A binder for this site on a roadblock/LC7 domain-containing protein from Pseudonocardia faced two kinds of chemistry side by side. A helical surface mixed small alanine and glycine residues with larger nonpolar groups, a glutamine and a tyrosine, while the adjoining loops carried acidic and basic side chains.

Target sequence: MDRVTDTESLCAELREVLTEVIGVSGALIATGDGMLIAAECEDSLHAESIAALAAATSGVGAQFAYLMRLGELGGTVVQGNKGCVAVHPIGENAILVLYGTDGPNVARLHLAVRQALPRVEAALMAYQR

Starting antibody Fv: VH: EVQLVESGGGLVQPGGSLRLSCAASGFTLLFLNTHWVRQAPGKGLEWVGWIFALIGLTDYADSVKGRFTISADTSKNTAYLQMNSLRAEDTAVYYCARGFRTLQYWGQGTLVTVSS VL: DIQMTQSPSSLSASVGDRVTITCRASQDIDKYLAWYQQKPGKAPKLLIYSAATLQSGVPSRFSGSGSGTDFTLTISSLQPEDFATYYCQQSYTPPRTFGQGTKVEIK

Predicted starting complex, target first:
């Protein structure tokens, strides 16, 4: 294997986070412009489409925060009756997506983001180096 | 490869107009703000304004409000800076740039000279 | 608008020197400060965001510190490629405002 970027180390870190964090069914990392970087989720999900949706969600969330003077965008949660997805900035040009399908427990998902974000950010910065 | 390329700079008389383009490749403009930043010769950087292209939301520095308009054509993945009622103090290299709160990607800039 | 004041406006230094540049904001901007490097004829390059976080690919000799109104960029051991102009920028609120720049020159 040569210089071609290998996302397997990011996927391995996502797998570790998923085994350690309660209530999370999967994770993805996307660029701010909606390109998929890494995914650990069900094979039936269209990860590339979810990455694009994450970018749109993050962009709209930032405009809400700006216009309504909410300060720094912390993240966005989409709550369904069967689960939740959290979309949270990583640094300045990446997005973490965490989702859980074990009911609409938003508080647990926020805790999961807090637990995962530092590790994912560290791994992403090392990968991009 | 992520790339921003500015074009449309040139020489224009005071009171004139000019439109700059910022063509993006390797990514879509839609989901992050695209900024215009200028630098007068031998001077520092000055933020001009931005657009969030998905909904066409813009904001501007006070120094250019009412004279400059930022727009985007998402089908061409290109942002524009329309500059009207140009003044000598608008002479600068104009950069486009993007990122969340800070400006991670920059074009190489295009020079606008406003002179009689 | 938030005014950003850099100090010094220029400095001369030798390879290996420790260089410190300061930036003061006219109001509290929390941690929302970025540092950029610009070489002649080139676009600026992001070095540090959120006061102290290195952008990907930036050498570890660069570091940032501060919060509120007073911020510092430090280059621990100056290298030949570090001779450039450095700008701070507040990312707290529009309009984004930059410091006037600090030119780092070869002694």
């Amino acid at each position: 294997m040569d210089r071609v970027t290998d996302t397997e180390s990011l996927c391995a870190e996502l797998r570790e986070v998923l085994t350690e964090v309660i209530g999370v069914s999967g994770a993805l990392i996307a660029t701010g412009d909606g390109m998929l970087i890494a995914a650990e989720c069900e094979d039936s999900l269209h990860a590339e489409s979810i990455a694009a949706l994450a970018a749109a969600t993050s962009g709209v969330g930032a405009q809400f925060a700006y216009l309504m003077r909410l300060g720094e965008l912390g993240g966005t949660v989409v709550q369904g009756n069967k689960g939740c997805v959290a979309v949270h900035p990583i640094g300045e040009n990446a997005i973490l997506v965490l989702y859980g399908t074990d009911g609409p427990n938003v508080a647990r998902l926020h805790l999961a983001v807090r637990q995962a974000l530092p590790r994912v950010e560290a791994a992403l910065m090392a990968y991009q180096r | 490869e992520v790339q921003l390329v500015e074009s449309g700079g040139g020489l224009v008389q005071p009171g004139g107009s000019l439109r700059l383009s910022c063509a993006a490749s390797g990514f879509t403009l839609l989901f992050l703000n695209t900024h215009w930043v200028r630098q007068a010769p031998g001077k520092g950087l000055e933020w001009v304004g931005w657009i969030f292209a998905l909904i066409g939301l813009t904001d501007y520095a006070d120094s250019v409000k009412g004279r400059f308009t930022i727009s985007a054509d998402t089908s061409k993945n290109t942002a524009y800076l329309q500059m009207n009622s140009l003044r000598a103090e608008d002479t600068a290299v104009y950069y486009c740039a993007r990122g969340f709160r800070t400006l991670q990607y920059w074009g190489q800039g295009t020079l606008v000279t406003v002179s009689s | 608008d938030i005014q950003m004041t850099q100090s010094p406006s220029s400095l001369s230094a030798s390879v290996g020197d420790r260089v410190t540049i300061t930036c003061r904001a006219s109001q509290d901007i929390d941690k929302y400060l970025a540092w950029y490097q610009q070489k002649p004829g080139k676009a600026p390059k992001l070095l540090i965001y959120s006061a102290a976080t290195l952008q990907s690919g930036v050498p570890s000799r660069f570091s940032g510190s501060g919060s509120g109104t007073d911020f510092t960029l430090t280059i621990s051991s100056l290298q030949p490629e570090d001779f450039a102009t450095y700008y701070c920028q507040q990312s707290y609120t529009p309009p984004r405002t930059f410091g006037q720049g600090t030119k780092v020159e070869i002694k």

All structures and outcomes described here were computed predictions, and none was measured in a laboratory. The prefixes H: and L: mark the binder's heavy and light chains, and unprefixed residues belong to the target. Numbering is sequential along each chain. In each round, a script made replacements in the incumbent, the best design up to that point.

## Round 1: H:Phe100

The opening replacement was H:phenylalanine 100 to arginine, in CDR-H3, where the ring had rested against Glu92, Asn93 and Ile95. The variant ranked higher and became the incumbent. The arginine lay against Pro89 and Glu92 and hydrogen-bonded to the backbone of Gly91 and Ala94, while H:Gln104 stopped packing against Asn93. A positively charged hydrogen-bond donor probably suited this acidic loop better than a nonpolar ring.

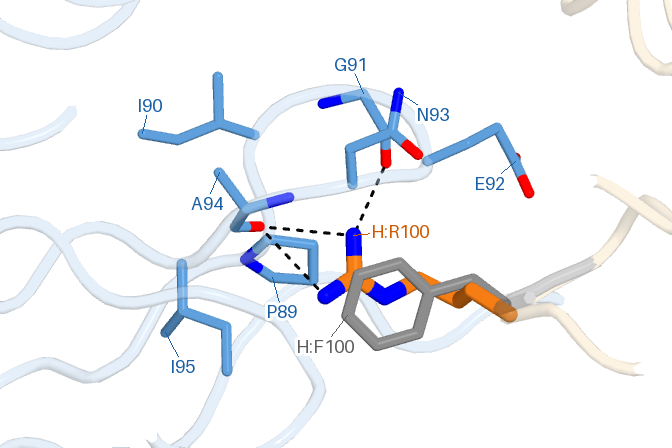
H:phenylalanine 100 (gray) to arginine (orange), with the target's Pro89 through Ile95 in blue. In every panel, a dashed line is a polar contact in that particular model; only those that persist from model to model count as bonds in the text.

## Round 2: H:Arg100 and L:Ser91

H:arginine 100 to leucine was paired with L:serine 91 to glycine in CDR-L3. The arginine had engaged the loop around Glu92, whereas the serine had no consistent target partner. The pair ranked higher, and both replacements were carried forward.

The binder shifted on the target, with H:Leu100 now against Ala62 and Tyr66 and L:Gly91 grazing Tyr66. H:Leu54 reached Ala56, and H:Arg101 gained packing against Tyr66 and a hydrogen bond to the Gly71 backbone. Contacts of H:Phe27 with Asp33, H:Leu32 with Gly32 and H:Leu57 with Gln63 were lost. Leucine plausibly favored the helical surface, and glycine may have made room, but neither effect was isolated.

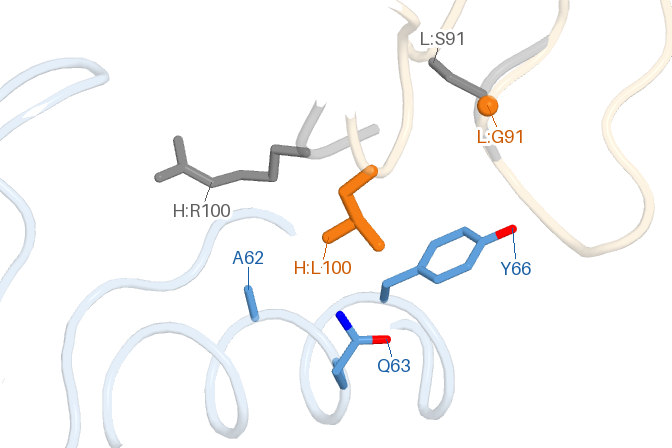
H:arginine 100 to leucine and L:serine 91 to glycine near Ala62, Gln63 and Tyr66, with the old binder superimposed on the new pose.

## Round 3: L:Thr93

L:threonine 93 to isoleucine altered a CDR-L3 residue that had hydrogen-bonded to Arg69. The ranking hardly moved, and the incumbent stayed. Isoleucine leaned against Arg69 instead, while L:Lys31 lost its packing and salt bridge with Glu72. Either the lost interactions contributed little or the new packing offset them.

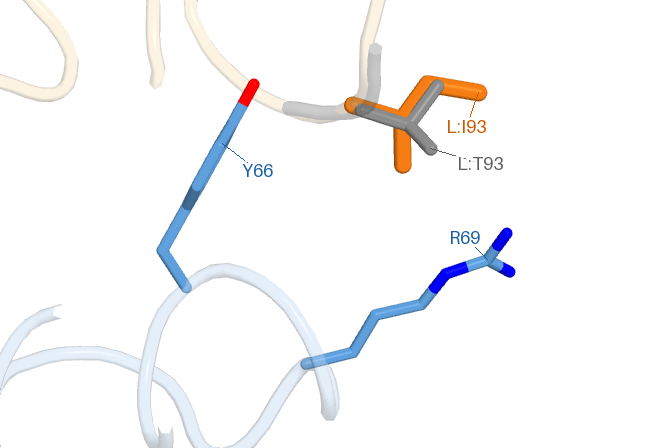
L:threonine 93 to isoleucine beside Tyr66 and Arg69.

## Round 4: L:Gln55

In CDR-L2, L:glutamine 55 to glycine removed a side chain that had only brushed Glu92. This design ranked about level with the incumbent and was not adopted. Glycine made no persistent contact with the target, and the position appeared to be peripheral.

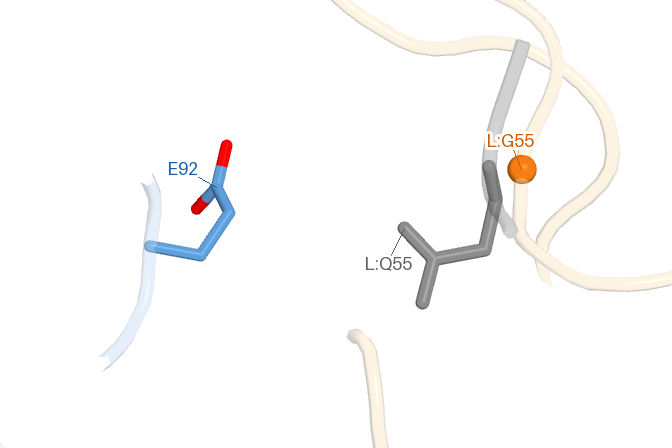
L:glutamine 55 to glycine, shown with Glu92.

## Round 5: H:Asn33 and H:Phe52

This round combined H:asparagine 33 to leucine in CDR-H1 with H:phenylalanine 52 to tyrosine in CDR-H2. The asparagine had hydrogen-bonded to Gln63, and the phenylalanine had covered Gly59, Val60 and Gln63. The combination ranked far lower and was discarded. No reliable placement of the binder emerged, so new contacts could not be assigned. Losing a polar partner for Gln63, forcing a hydroxyl against the helix, or both could have been responsible.

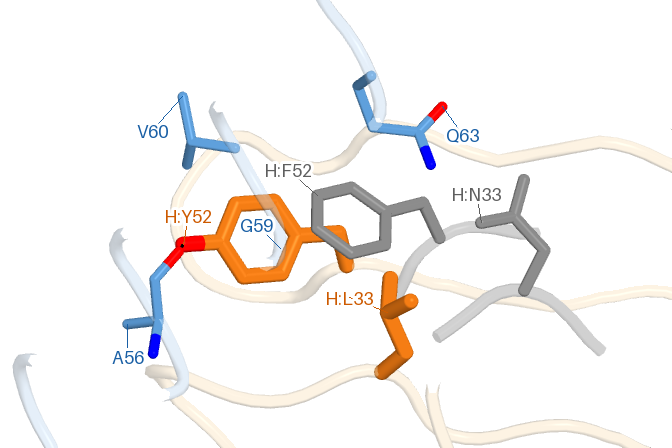
H:phenylalanine 52 to tyrosine and H:asparagine 33 to leucine, with Ala56, Gly59, Val60 and Gln63.

## Round 6: L:Arg96

L:arginine 96 to glutamine changed a CDR-L3 residue that had both packed against Tyr66 and hydrogen-bonded to it. Ranking higher, the variant took over as incumbent. Glutamine kept a hydrogen bond to Tyr66, and L:Pro94 gained contact with Leu67. The shorter, neutral side chain may have satisfied the tyrosine without the cost of burying a charge, while letting the loop settle closer.

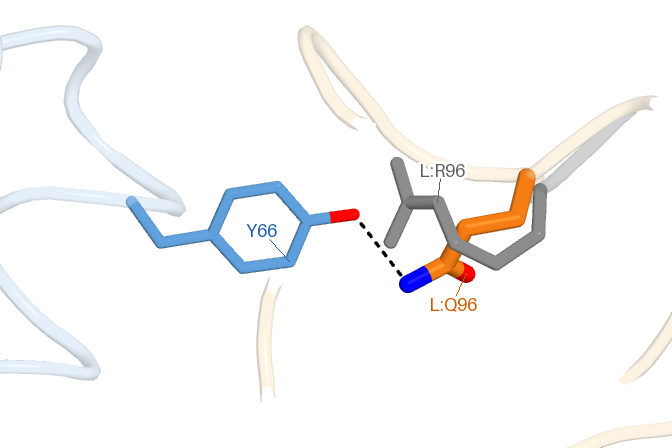
L:arginine 96 to glutamine next to Tyr66.

## Round 7: H:Phe31 and L:Tyr32

H:phenylalanine 31 to leucine in CDR-H1 accompanied L:tyrosine 32 to valine in CDR-L1. The phenylalanine had touched Asp33, Ala55 and Ala56, and the tyrosine had hydrogen-bonded to Glu72. The result ranked far lower, leaving the incumbent in place.

Leucine kept Asp33 and Ala55 but missed Ala56, and valine touched Glu72 without a hydrogen bond. H:Thr28 lost its backbone hydrogen bond to Asp33, and L:Lys31 its packing and salt bridge with Glu72. New contacts of H:Arg101 with Glu72 and L:Tyr49 with Glu92 apparently could not compensate for losses on both chains.

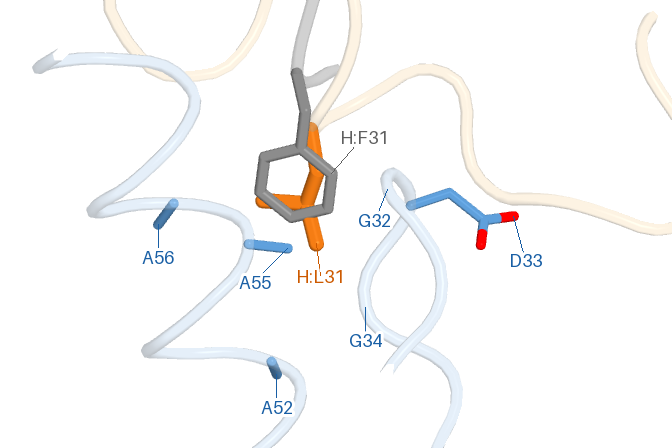
H:phenylalanine 31 to leucine, with Asp33, Ala52, Ala55 and Ala56.

## Round 8: L:Tyr92

L:tyrosine 92 to alanine removed a CDR-L3 ring that had lain against Arg69. The rank was essentially unchanged, and the tyrosine was retained. Alanine only skimmed Tyr66 and Arg69, L:Thr93 lost its hydrogen bond to Arg69, and L:Pro94 parted from Leu67. These contacts therefore seemed dispensable, which suggested that the Leu67 contact was not the main benefit in round 6.

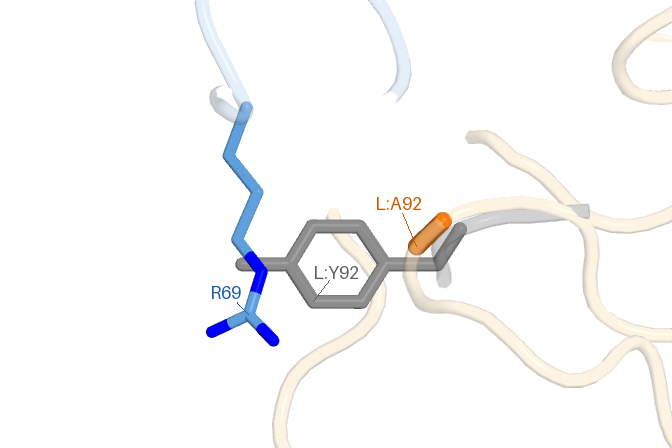
L:tyrosine 92 to alanine beside Arg69.

## Round 9: H:Phe31

H:phenylalanine 31 to leucine was now made alone, at the ring that spanned Asp33, Ala55 and Ala56. It ranked lower and was dropped. Leucine again reached Asp33 and Ala55 but not Ala56, and the hydrogen bond between L:Thr93 and Arg69 disappeared. A broad ring probably covered the small alanines more completely. The steeper fall in round 7 implied an additional cost from valine at L:32, at least in that combination.

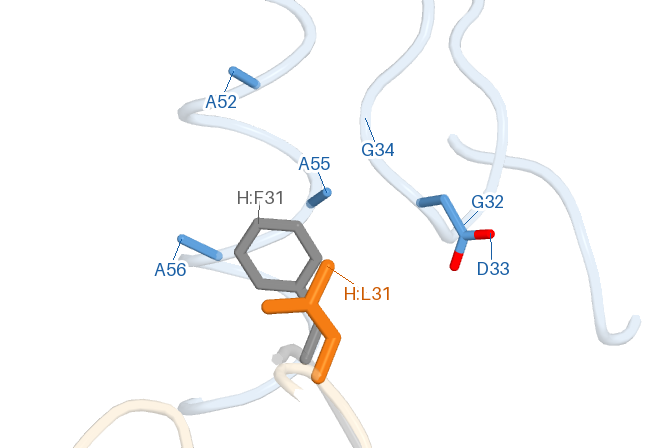
H:phenylalanine 31 to leucine near Gly32, Asp33, Gly34, Ala55 and Ala56.

## Round 10: H:Leu100

H:leucine 100 to phenylalanine restored the starting residue at a position that now faced Ala62 and Tyr66. The design ranked far lower, so leucine stayed. The ring touched both residues and Gln63 as well. L:Tyr49 met Glu92, while L:Lys31 lost its packing and salt bridge with Glu72. The bulkier ring may have crowded the helix and disturbed the fit, although the contacts alone did not explain the size of the drop.

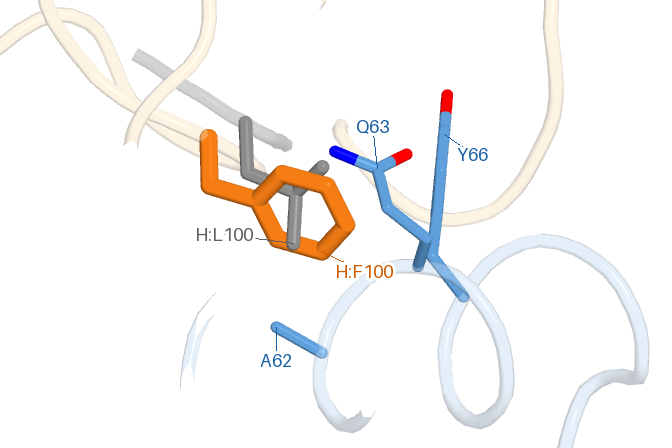
H:leucine 100 to phenylalanine against Ala62, Gln63 and Tyr66.

## Round 11: H:Thr28 and H:Leu100

H:threonine 28 to asparagine, in CDR-H1, joined H:leucine 100 to phenylalanine. The threonine had touched Asp33 and bonded to it through its own backbone, while the leucine had met Ala62 and Tyr66. This pair ranked far lower and was rejected.

Asparagine kept only the backbone hydrogen bond, and phenylalanine again contacted Ala62, Gln63 and Tyr66. H:Thr102 and L:Tyr49 engaged Glu92, but L:Tyr92 left Arg69, L:Pro94 left Leu67, and L:Gln96 lost its hydrogen bond to Tyr66. Phenylalanine alone had caused a large fall, so the asparagine's effect remained uncertain.

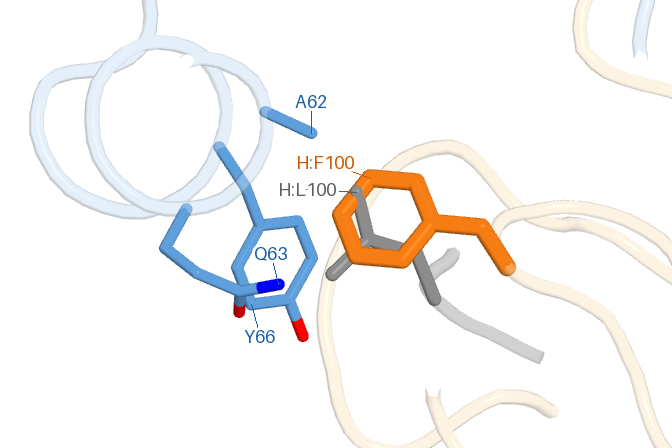
H:leucine 100 to phenylalanine, shown with Ala62, Gln63 and Tyr66.

## Round 12: H:Asn33 and H:Leu100

H:asparagine 33 to aspartate was combined with H:leucine 100 to phenylalanine, changing the hydrogen-bond partner of Gln63 and the residue seated against Ala62 and Tyr66. The incumbent held, as the variant ranked far lower. Its position on the target could not be predicted with confidence. A partly buried negative charge may have compounded the phenylalanine's cost, but aspartate was never tested alone.

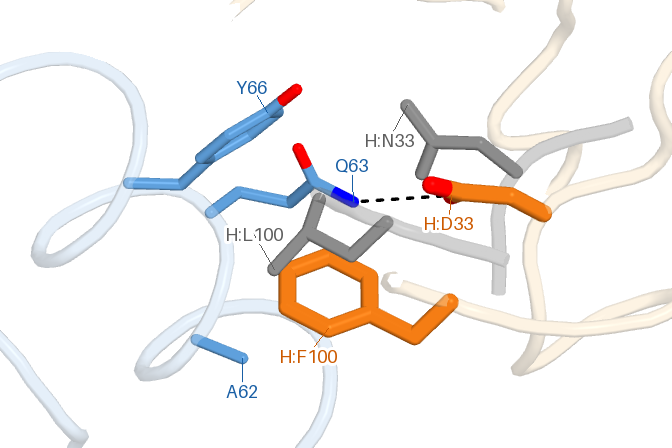
H:leucine 100 to phenylalanine and H:asparagine 33 to aspartate, with Ala62, Gln63 and Tyr66.

## Round 13: H:Phe31 and H:Leu100

The replacements were H:phenylalanine 31 to leucine and H:leucine 100 to serine. The former position had covered Asp33, Ala55 and Ala56, and the latter Ala62 and Tyr66. Together they ranked far lower and were set aside. The prediction yielded no dependable arrangement of the complex. Small, polar serine may have left the helix poorly covered, adding to the penalty already seen at H:31.

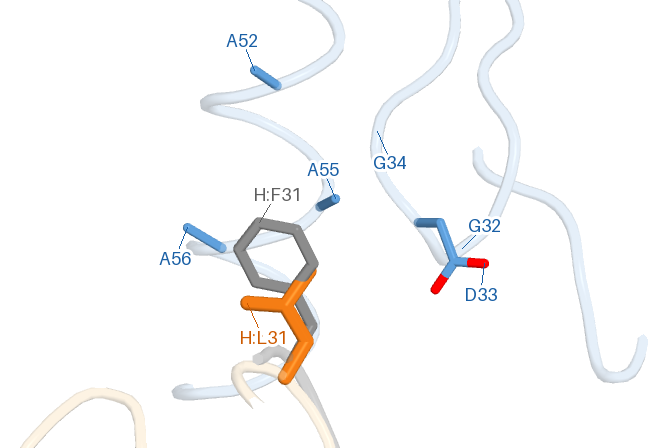
H:phenylalanine 31 to leucine, shown with Asp33, Ala55 and Ala56.

## Round 14: H:Phe52

H:phenylalanine 52 to leucine exchanged the ring lying across Gly59, Val60 and Gln63 for a branched side chain. The leucine variant ranked lower and was not kept. It retained contact only with Gln63. Because glycine has no side chain, the helix offered a shallow surface here, which a flat ring probably covered more effectively.

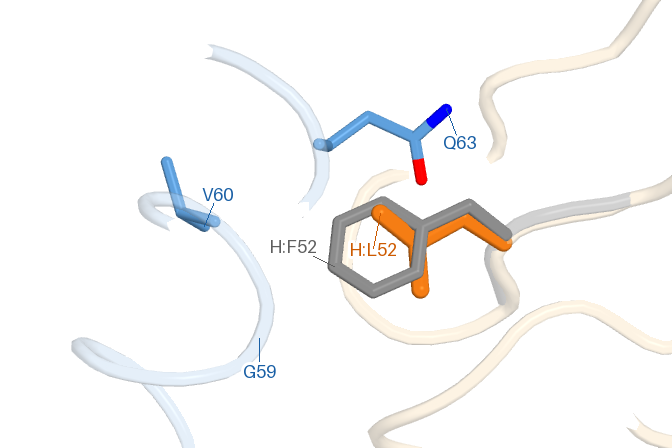
H:phenylalanine 52 to leucine beside Gly59, Val60 and Gln63.

## Round 15: H:Asn33 and L:Pro94

H:asparagine 33 to glutamine came with L:proline 94 to lysine in CDR-L3. The asparagine had hydrogen-bonded to Gln63, and the proline had nestled against Tyr66 and Leu67. The design ranked far lower, and neither replacement was retained.

Glutamine still bonded to Gln63 and also packed against it, whereas lysine made only a backbone hydrogen bond to Tyr66. Glu72 lost its packing with L:Lys31 and its hydrogen bond with L:Tyr32. Losing proline's rigidity and nonpolar contact was a plausible cause, but the longer amide at H:33 could also have contributed.

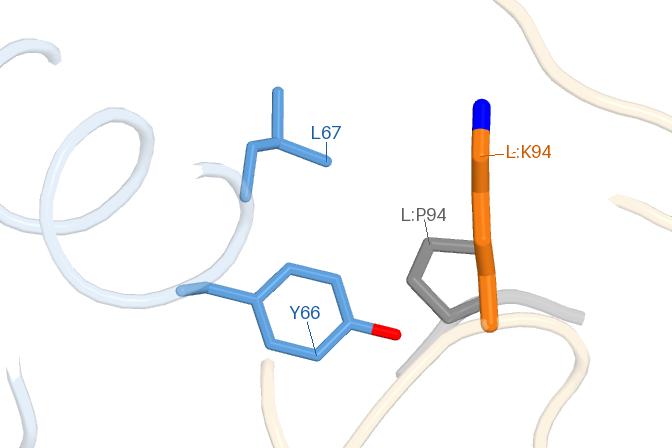
L:proline 94 to lysine next to Tyr66 and Leu67.

## Round 16: L:Thr93

L:threonine 93 to serine removed a methyl group from the residue hydrogen-bonded to Arg69. The two designs ranked about equally, and the incumbent remained. Serine made only glancing contact with Tyr66 and Arg69, and the salt bridge from L:Lys31 to Glu72 was lost. As in round 3, neither polar interaction seemed essential.

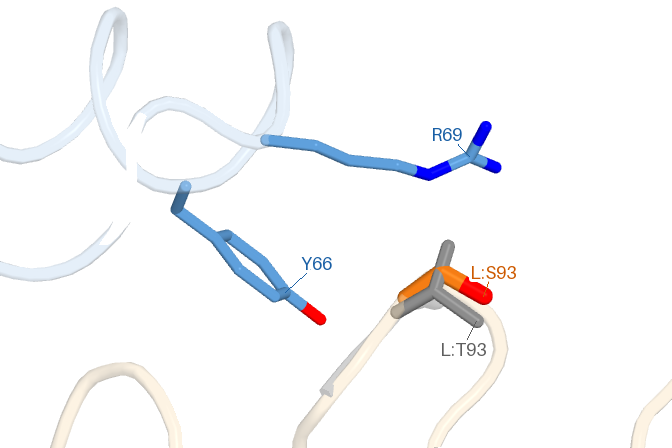
L:threonine 93 to serine near Tyr66 and Arg69.

## The resulting design

The best design overall was the incumbent from round 6, which ranked far higher than the start and had a confidently predicted interface. It carried H:phenylalanine 100 to leucine, L:serine 91 to glycine and L:arginine 96 to glutamine.

Final sequence: VH: EVQLVESGGGLVQPGGSLRLSCAASGFTLLFLNTHWVRQAPGKGLEWVGWIFALIGLTDYADSVKGRFTISADTSKNTAYLQMNSLRAEDTAVYYCARGLRTLQYWGQGTLVTVSS VL: DIQMTQSPSSLSASVGDRVTITCRASQDIDKYLAWYQQKPGKAPKLLIYSAATLQSGVPSRFSGSGSGTDFTLTISSLQPEDFATYYCQQGYTPPQTFGQGTKVEIK

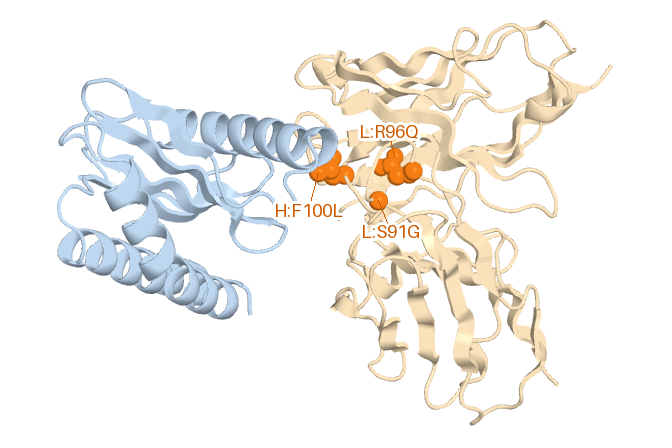
The final complex, with the target pale blue, the binder pale orange and side chains differing from the start as orange spheres.

## What the predictions favored

The predictions favored nonpolar side chains sized to the helical surface: phenylalanine at H:31 over Ala55 and Ala56, phenylalanine at H:52 over Gly59 and Val60, and leucine at H:100 against Ala62 and Tyr66, accompanied by glycine at L:91. For hydrogen bonding to Tyr66, they preferred neutral glutamine to arginine at L:96. They also supported keeping H:Asn33 at Gln63, L:Pro94 at Tyr66 and L:Tyr32 at Glu72, although these positions were changed only in combinations.

L:55, L:92 and L:93 tolerated the replacements tried, and contacts with Arg69 and the salt bridge to Glu72 appeared secondary. The changes to avoid, by these predictions, were shrinking the ring at H:31 or H:52 to leucine and, most strongly among single replacements, enlarging H:Leu100 to phenylalanine.